Nanobody design against general stress protein CsbD

The target was general stress protein CsbD from Betaproteobacteria, possibly a single domain of it.

Target sequence: MTWDTIQGNWPHLTGQAKFRWDMLSGADLRSVAGDRGELSARIQERYGVSPEEAHAQVQNWEDSAHSSWLY

Starting nanobody, numbered sequentially along the chain: QVQLVESGGGSVQAGGSLRLSCAASGNTSNILVFGWFRQAPGKEREGVAALNTRSGSTYYADSVKGRFTVSLDNAKNTVYLQMNSLKPEDTALYYCAALVSDSDDYYDLYDIYAYWGQGTQVTVSA

Predicted starting complex, target first:
């Protein structure tokens, strides 16, 4: 999926995000609201990782994203 | 309104196999995703495997891909985690979790996985 598609379907993708980043709370994921930059920032904050590492994790997640994730 | 009970944990040597079970009861028709999570001593809880009940799709943490398999027996409302080629680093408390639909979709955004089991211990010795 493109990031535009991810953002447009964000309420139905939070389970996948929580699975990948369990330290992100439901409130964190709601505040992200499908914004790629905000997701990266939350990951950096909760996991204490560099911006480069957070971006790599988000890119990997986007590359794995598929319409079968939607519920 | 959903209860989850894990079983099947235990001790095995590295290279061994275990099968975890998670029996769901209550309003199980509302379950959208079954998830397996684990927490090792001194580490944060992490997702291990998940199954989307709508699409049948399965998802795995990179660390377990090719070794673990999640599956669902709809007739028994039971999700399984088959763990093969176990490593000492797989030692953890394993939790079953359920992401549910309710009549308020905004509530699901606040409570991503609403129901959790008690956990079952898996210990893998070198």
């Amino acid at each position: 999926m493109t990031w535009d598609t991810i953002q447009g379907n964000w309420p139905h993708l939070t389970g996948q995000a929580k699975f990948r980043w369990d330290m992100l709370s439901g409130a964190d994921l709601r505040s992200v609201a499908g914004d790629r930059g905000e997701l990266s920032a939350r990951i950096q904050e909760r996991y204490g990782v560099s911006p480069e590492e957070a971006h790599a994790q988000v890119q990997n997640w986007e590359d794995s994203a598929h319409s079968s994730w939607l519920y | 309104q959903v209860q989850l009970v894990e079983s099947g944990g235990g001790s095995v040597q590295a290279g061994g196999s275990l099968r975890l079970s998670c029996a769901a009861s209550g309003n199980t028709s509302n379950i959208l995703v079954f998830g397996w999570f684990r927490q090792a001593p001194g580490k944060e809880r992490e997702g291990v495997a998940a199954l989307n009940t709508r699409s049948g799709s399965t998802y795995y943490a990179d660390s377990v891909k090719g070794r673990f398999t999640v599956s669902l027996d709809n007739a028994k409302n039971t999700v399984y985690l088959q763990m093969n080629s176990l490593k000492p680093e797989d030692t953890a408390l394993y939790y079953c979790a359920a992401l549910v639909s309710d009549s308020d979709d905004y509530y699901d955004l606040y409570d991503i996985y609403a129901y959790w089991g008690q956990g079952t211990q898996v210990t893998v010795s070198a």

All structures and binding effects here are model predictions, and experiments might show something different.

1. L32V, Y59R and Y110H: predicted binding deteriorated sharply versus the starting design. In the binder, Leu32 of CDR1 had rested against target Tyr71, and Tyr110 of CDR3 against target Arg30. Tyr59 of CDR2 had touched the target's Gln16 and Trp69 and hydrogen-bonded to its Ser68 backbone. The variant could not be placed reliably, so no single replacement could be blamed.

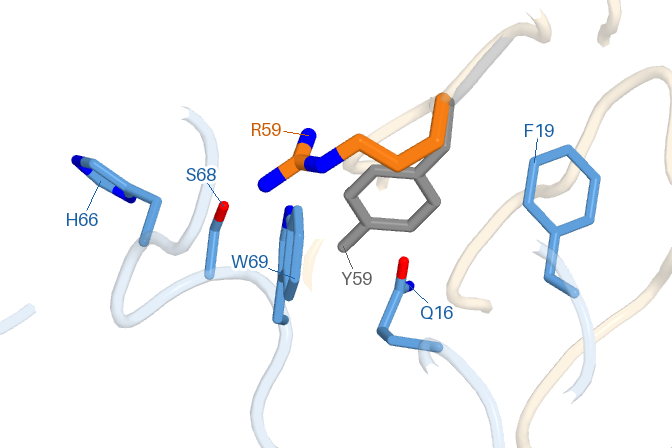
Y59R overlaid on the earlier pose, with the old side chain gray, the new one orange, and target residues including Gln16, Ser68 and Trp69 blue. In every panel, a dashed line is a polar contact in that particular model; the discussion ignores those that don't recur across predictions.

2. From what the model said, S55A, Y110D and I112W likely diminished binding greatly. Alanine removed the hydroxyl with which Ser55 of CDR2 had bonded to the target's Ser68 backbone. Tryptophan added bulk where Ile112 of CDR3 had fitted against target Thr14, Lys18 and Gly26. Aspartate might have paired with target Arg30, but no dependable pose emerged to show it.

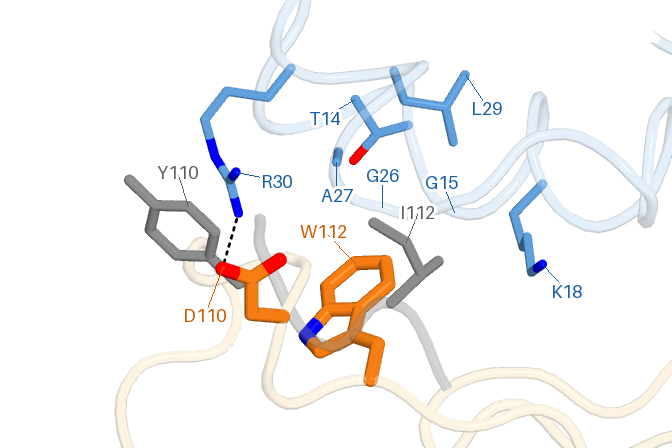
I112W and Y110D near target Thr14, Lys18, Gly26 and Arg30.

3. Here N52L, Y107D and Y113E lowered predicted binding steeply and left the pose uncertain. Asn52 of CDR2 had hydrogen-bonded to the target backbone at Ser68, Trp69 and Leu70, which a leucine side chain cannot do. In CDR3, Tyr107 had made no stable contact, while Tyr113 had lain against target Gly15 and Lys18 and bonded to the Gly15 backbone. Losses at either 52 or 113 could have mattered.

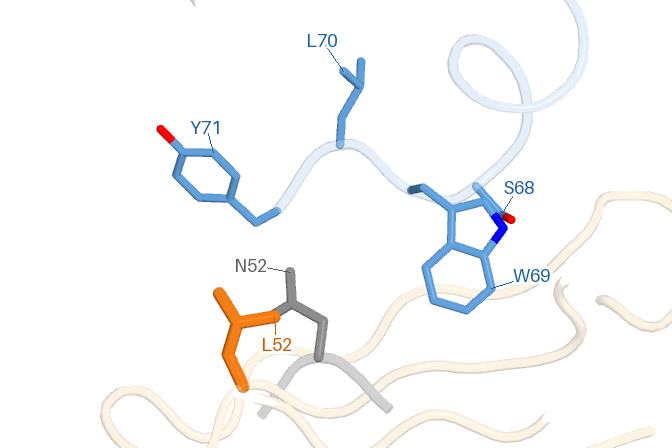
N52L beside target Ser68, Trp69, Leu70 and Tyr71.

4. With S55Y alone, modelled binding suffered badly, and no convincing complex formed. Tyrosine also carries a hydroxyl, but at the far end of a ring. It probably could not reproduce the short hydrogen bond from the binder's serine to the target's Ser68 backbone.

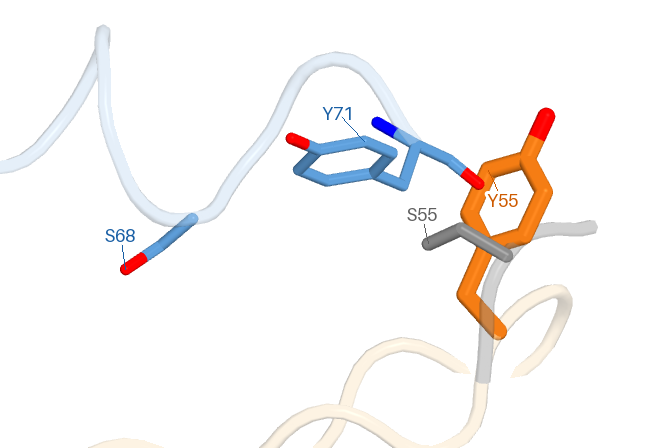
S55Y beside target Ser68 and Tyr71.

5. When Y59W was applied to the binder, predicted binding went down. The tryptophan met target His66 and Trp69 but gave up the contact with Gln16 and the hydrogen bond to Ser68. The binder shifted, gaining contacts with target Phe19 and Trp69 while its framework residues Phe37 and Glu44 left target Asp22 and Met23. A larger ring apparently did not compensate for the tyrosine hydroxyl and the original placement.

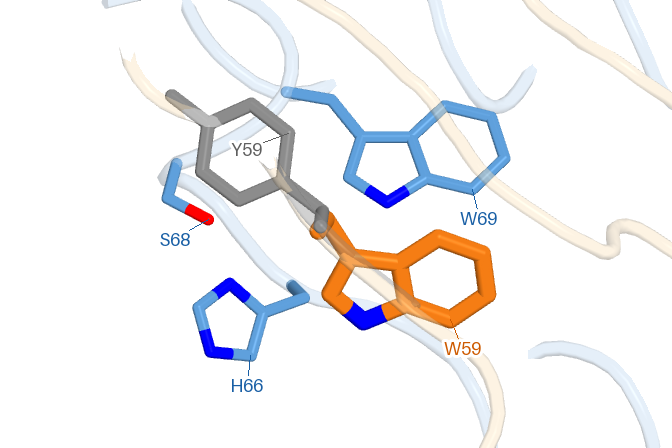
Y59W with target His66, Ser68 and Trp69, the old binder overlaid on the new pose.

6. Y113W: predicted binding improved over the best design so far. The tryptophan kept the hydrogen bond to the target's Gly15 backbone and the contacts with Gly15 and Lys18, and also reached Phe19 and Trp69. An indole offers a broader surface while still donating a hydrogen bond, which plausibly explained the gain. Binder Val33 and Ala50 also met target Trp69, although binder Leu32, Phe37 and Tyr59 lost contact with Tyr71, Asp22 and Gln16, respectively. Y113W was carried forward.

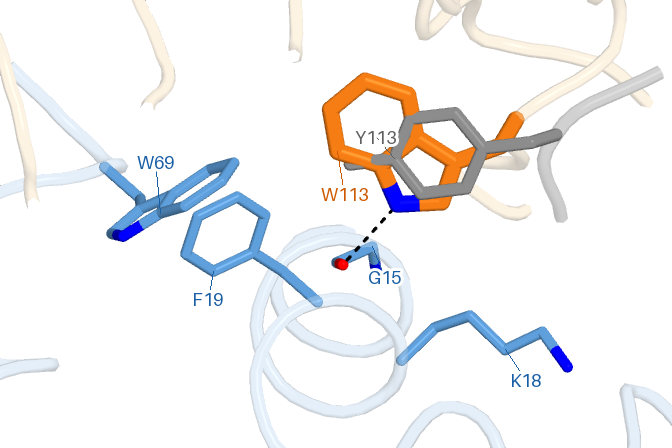
Y113W among target Gly15, Lys18, Phe19 and Trp69.

7. According to the model, Y59W, Y110R and D111L likely weakened binding severely, leaving no trustworthy pose. Y59W had already been unfavorable alone. Binder Tyr110 had been lying against target Pro11, Thr14 and Arg30, where an arginine risked charge repulsion. Leucine also removed the carboxylate with which Asp111 of CDR3 had hydrogen-bonded to target His12.

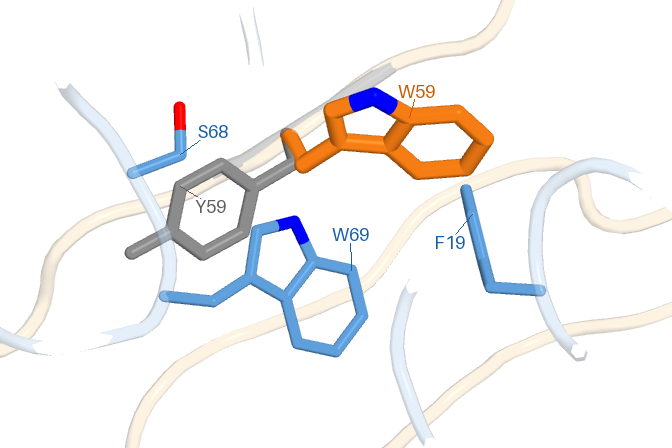
Y59W overlaid on the earlier pose, near target Phe19, Ser68 and Trp69.

8. Here D111L alone lowered predicted binding. The leucine still touched target His12, and its backbone kept the hydrogen bonds to Pro11 and Thr14, but the side-chain bond to His12 disappeared. New salt bridges from binder Asp102 and Asp108 to target Arg30 did not make up the difference. This suggested that the aspartate's polar end was useful.

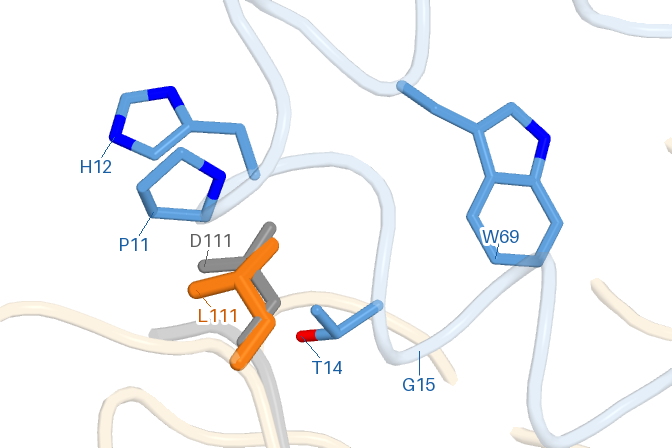
D111L beside target Pro11, His12 and Thr14.

9. As for A50G, L99K and Y110H, computed binding suffered heavily and the placement became unreliable. Glycine removed the methyl group that Ala50 of CDR2 had set against target Phe19 and Trp69. Lysine brought a charge to where Leu99 of CDR3 had touched target Gly15, and histidine offered a smaller ring at 110. Each could have weakened a close nonpolar contact.

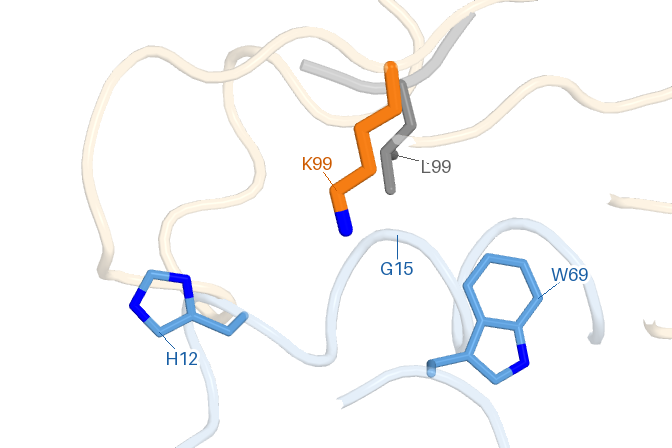
L99K overlaid on the earlier pose, near target His12, Gly15 and Trp69.

10. When N52Y, S55W and Y110E were introduced, predicted binding went down. Binder Asn52 and Ser55 had only grazed the target in the best design so far. In a shifted pose, Tyr52 hydrogen-bonded to target Gln16 and touched Trp69 and Tyr71, while Trp55 leaned on Ser68. Glu110 made backbone hydrogen bonds to target Lys18 and Gly26 in place of the tyrosine's ring contacts, and Asp108 paired with Arg30. Binder Val33 and Ala50 lost target Trp69, and the new contacts apparently did not repay the losses.

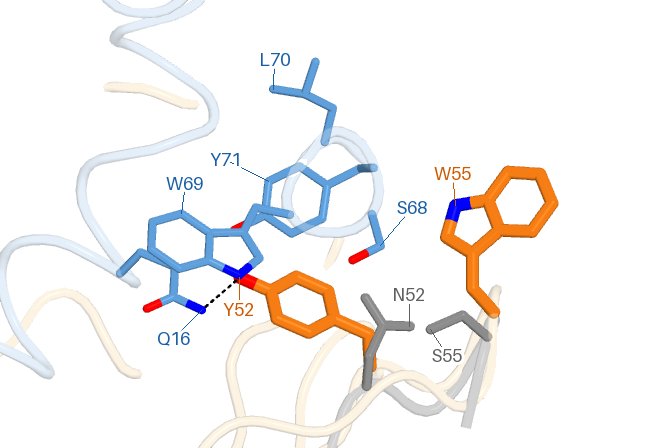
N52Y and S55W near target Gln16, Ser68, Trp69 and Tyr71.

11. V33F, Y59Q and L99M: modelled binding deteriorated greatly versus the best design so far, with no credible pose. Phenylalanine may have crowded the spot where Val33 of CDR1 had met target Trp69. Glutamine removed the binder's Tyr59 ring from that same tryptophan, and methionine put a more flexible chain near target Gly15. Their effects could not be separated.

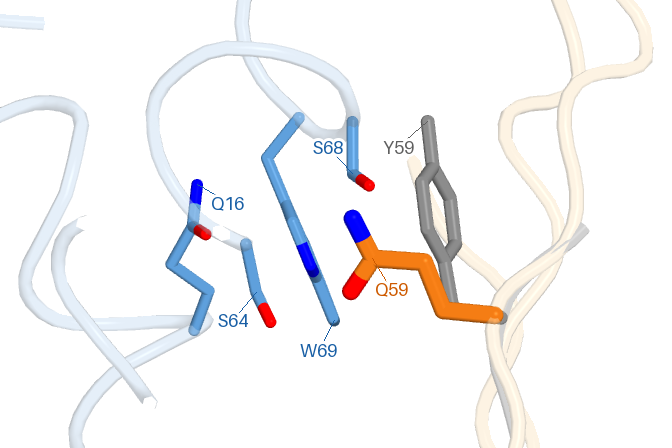
Y59Q overlaid on the earlier pose, near target Gln16, Ser68 and Trp69.

12. From the model's output, S57I, D104E and Y110L likely diminished binding drastically, and the pose was unresolved. Ser57 of CDR2 had only brushed target Ser68, and Asp104 of CDR3 had made no lasting contact. The clearest loss was the binder's Tyr110 ring against target Pro11, Thr14 and Arg30, though that position was never changed alone.

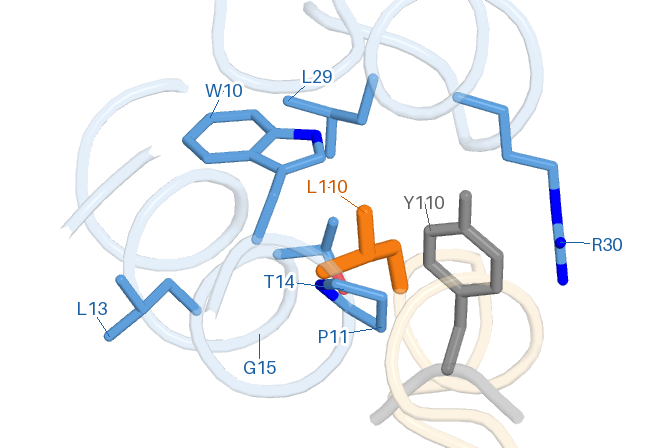
Y110L overlaid on the earlier pose, near target Pro11, Thr14 and Arg30.

13. Here N52R, L99P and L109P lowered predicted binding markedly, and no reliable arrangement was found. The old contacts explained little: binder Asn52 had grazed target Trp69 and Tyr71, Leu99 had touched Gly15, and Leu109 had brushed Pro11. Proline restricts the backbone and has no amide hydrogen, so two of them may have distorted CDR3.

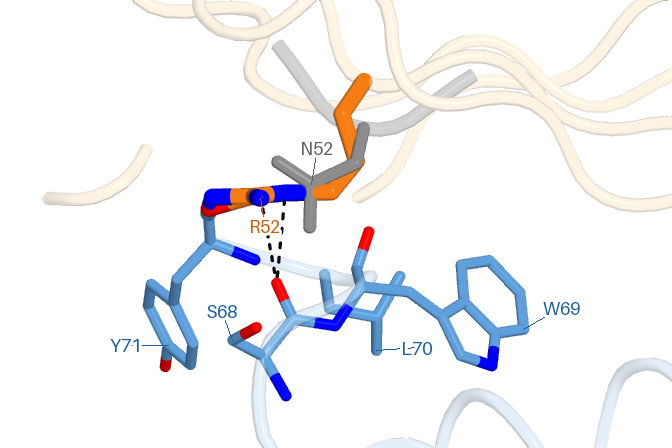
N52R beside target Ser68, Trp69, Leu70 and Tyr71.

14. In the case of S57Y, D104L and L109F, predicted binding improved. Tyr57 spread across target His66, Ser68 and Trp69, where serine had hardly reached. Leu104 gave target Tyr71 a hydrophobic partner, while Phe109 made no persistent contact. The pose shifted: binder Leu32 and Val33 returned to Tyr71 and Asn52 bonded to the Leu70 backbone, while Val33 and Ala50 left Trp69 and Leu99 left Gly15. Fuller coverage of the target's aromatic C-terminal end was a plausible reason, though no replacement was isolated. All three were carried forward.

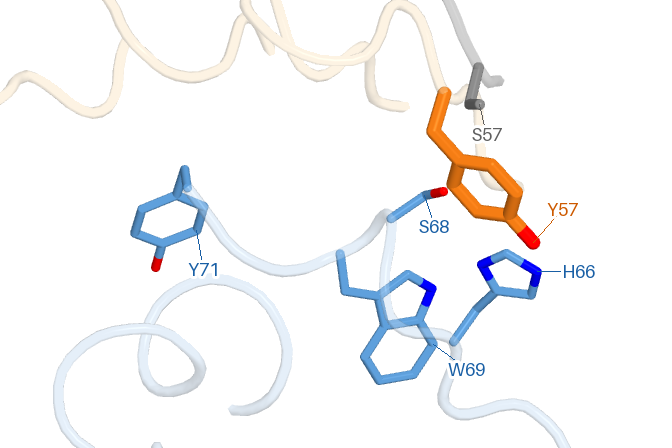
S57Y with target His66, Ser68, Trp69 and Tyr71.

15. Once S55M, Y59H and D108E were applied, computed binding went far down, without a dependable pose. Methionine could not keep the binder's Ser55 hydrogen bond to the target's Ser68 backbone. Histidine was shorter than Tyr59, which by then bonded to target Gln16 and touched Phe19. Glutamate preserved the charge of Asp108 in CDR3 but may have altered its salt bridge to target Arg30.

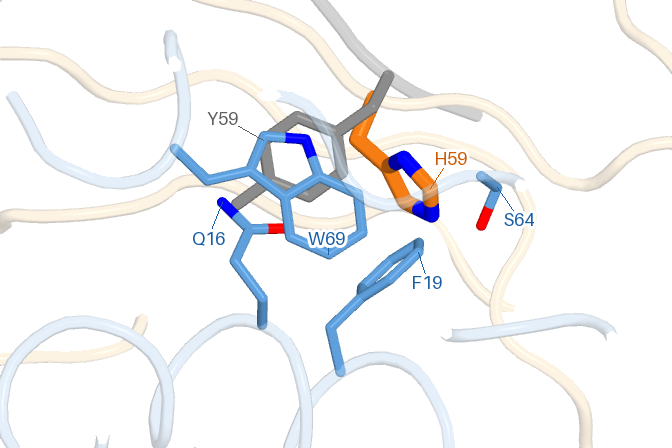
Y59H near target Gln16, Phe19 and Trp69.

16. L104D, D111N and I112L: predicted binding deteriorated sharply versus the best design so far. Binder Asp104 lost target Tyr71, as did Leu32 and Val33 when the pose shifted. Neutral Asn111 gave up the aspartate's salt bridge to target Lys18 and its bond to Gly26, settling instead by Pro11, His12 and Thr14. Leu112 kept none of isoleucine's contacts with target Thr14, Lys18, Gly26 and Leu29. Lost charge pairing and poorer hydrophobic fit may both have contributed.

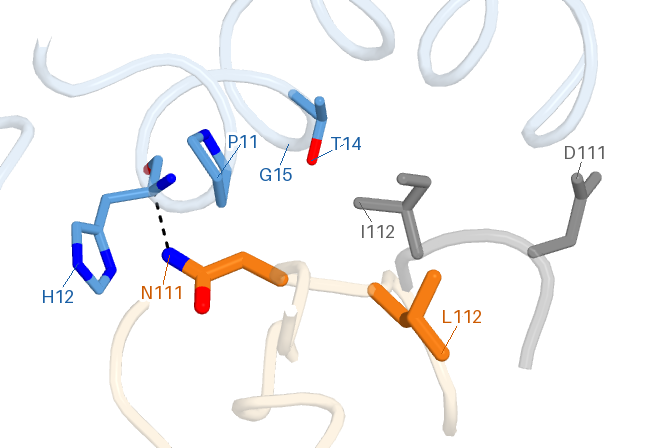
D111N and I112L with target Pro11, His12 and Thr14, the old binder overlaid on the new pose.

17. By the model's account, V33I likely diminished binding greatly. Binder Val33 had sat against target Tyr71, and one added carbon left the complex without a reliable pose. This suggested little spare room, consistent with the earlier variant containing V33F, although no clash was directly seen.

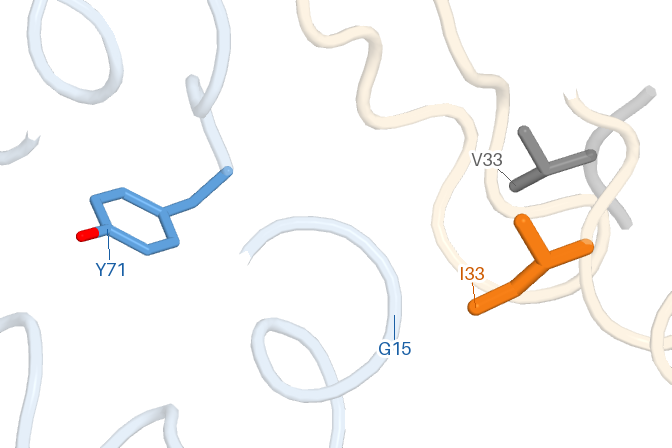
V33I near target Gly15 and Tyr71.

18. Here Y59W, L99I and Y107V lowered predicted binding steeply, and the pose was again uncertain. Binder Tyr107 had come to span target Pro11, Thr14, Gly26 and Arg30, probably too wide a surface for valine. Isoleucine changed the branching where Leu99 had met target Tyr71, and tryptophan removed the Tyr59 hydroxyl near target Gln16.

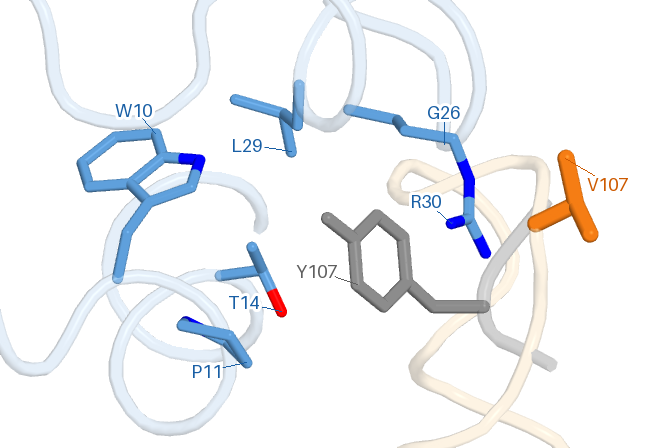
Y107V overlaid on the earlier pose, near target Pro11, Thr14, Gly26 and Arg30.

The best design overall was variant 14, carrying S57Y, D104L, L109F and Y113W. It was predicted to bind far better than the start, and its interface was modelled with confidence.

Final sequence: QVQLVESGGGSVQAGGSLRLSCAASGNTSNILVFGWFRQAPGKEREGVAALNTRSGYTYYADSVKGRFTVSLDNAKNTVYLQMNSLKPEDTALYYCAALVSDSLDYYDFYDIWAYWGQGTQVTVSA

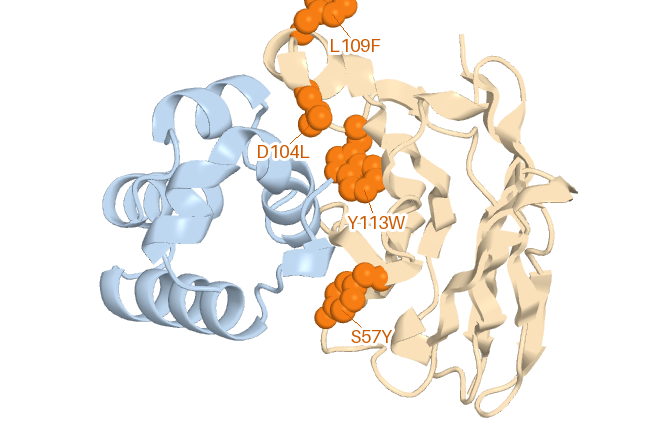
The final complex, with the target pale blue, the binder pale orange, and side chains that differ from the start as orange spheres.

On the target's helical face, the predictions favored binder Trp113 against Gly15 and Lys18, where it combined a broad ring with a backbone hydrogen bond. This was the only gain traced to a single replacement. The final design also set Ile112 and Tyr107 against the surface around target Thr14 and Gly26. Acidic binder residues met basic partners, Asp111 with Lys18 and Asp108 with Arg30, while framework Arg45 paired with target Asp22. Binder Phe37, Ala50 and Tyr59 surrounded target Phe19, with Tyr59 also bonding to Gln16.

At the target's C-terminal end, the predictions favored aliphatic binder side chains at 32, 33, 99 and 104 around Tyr71, and a tyrosine at 57 over His66 and Trp69. Small polar Asn52 and Ser55 supplied hydrogen bonds to the exposed target backbone there.

The predictions argued most directly against enlarging binder Val33, putting a ring at 55, exchanging Tyr59 for tryptophan, or making Asp111 hydrophobic. Every variant that replaced Tyr110 also fared worse, though always alongside other changes. Overall, they favored added hydrophobic surface where the existing hydrogen bonds and salt bridges could be kept.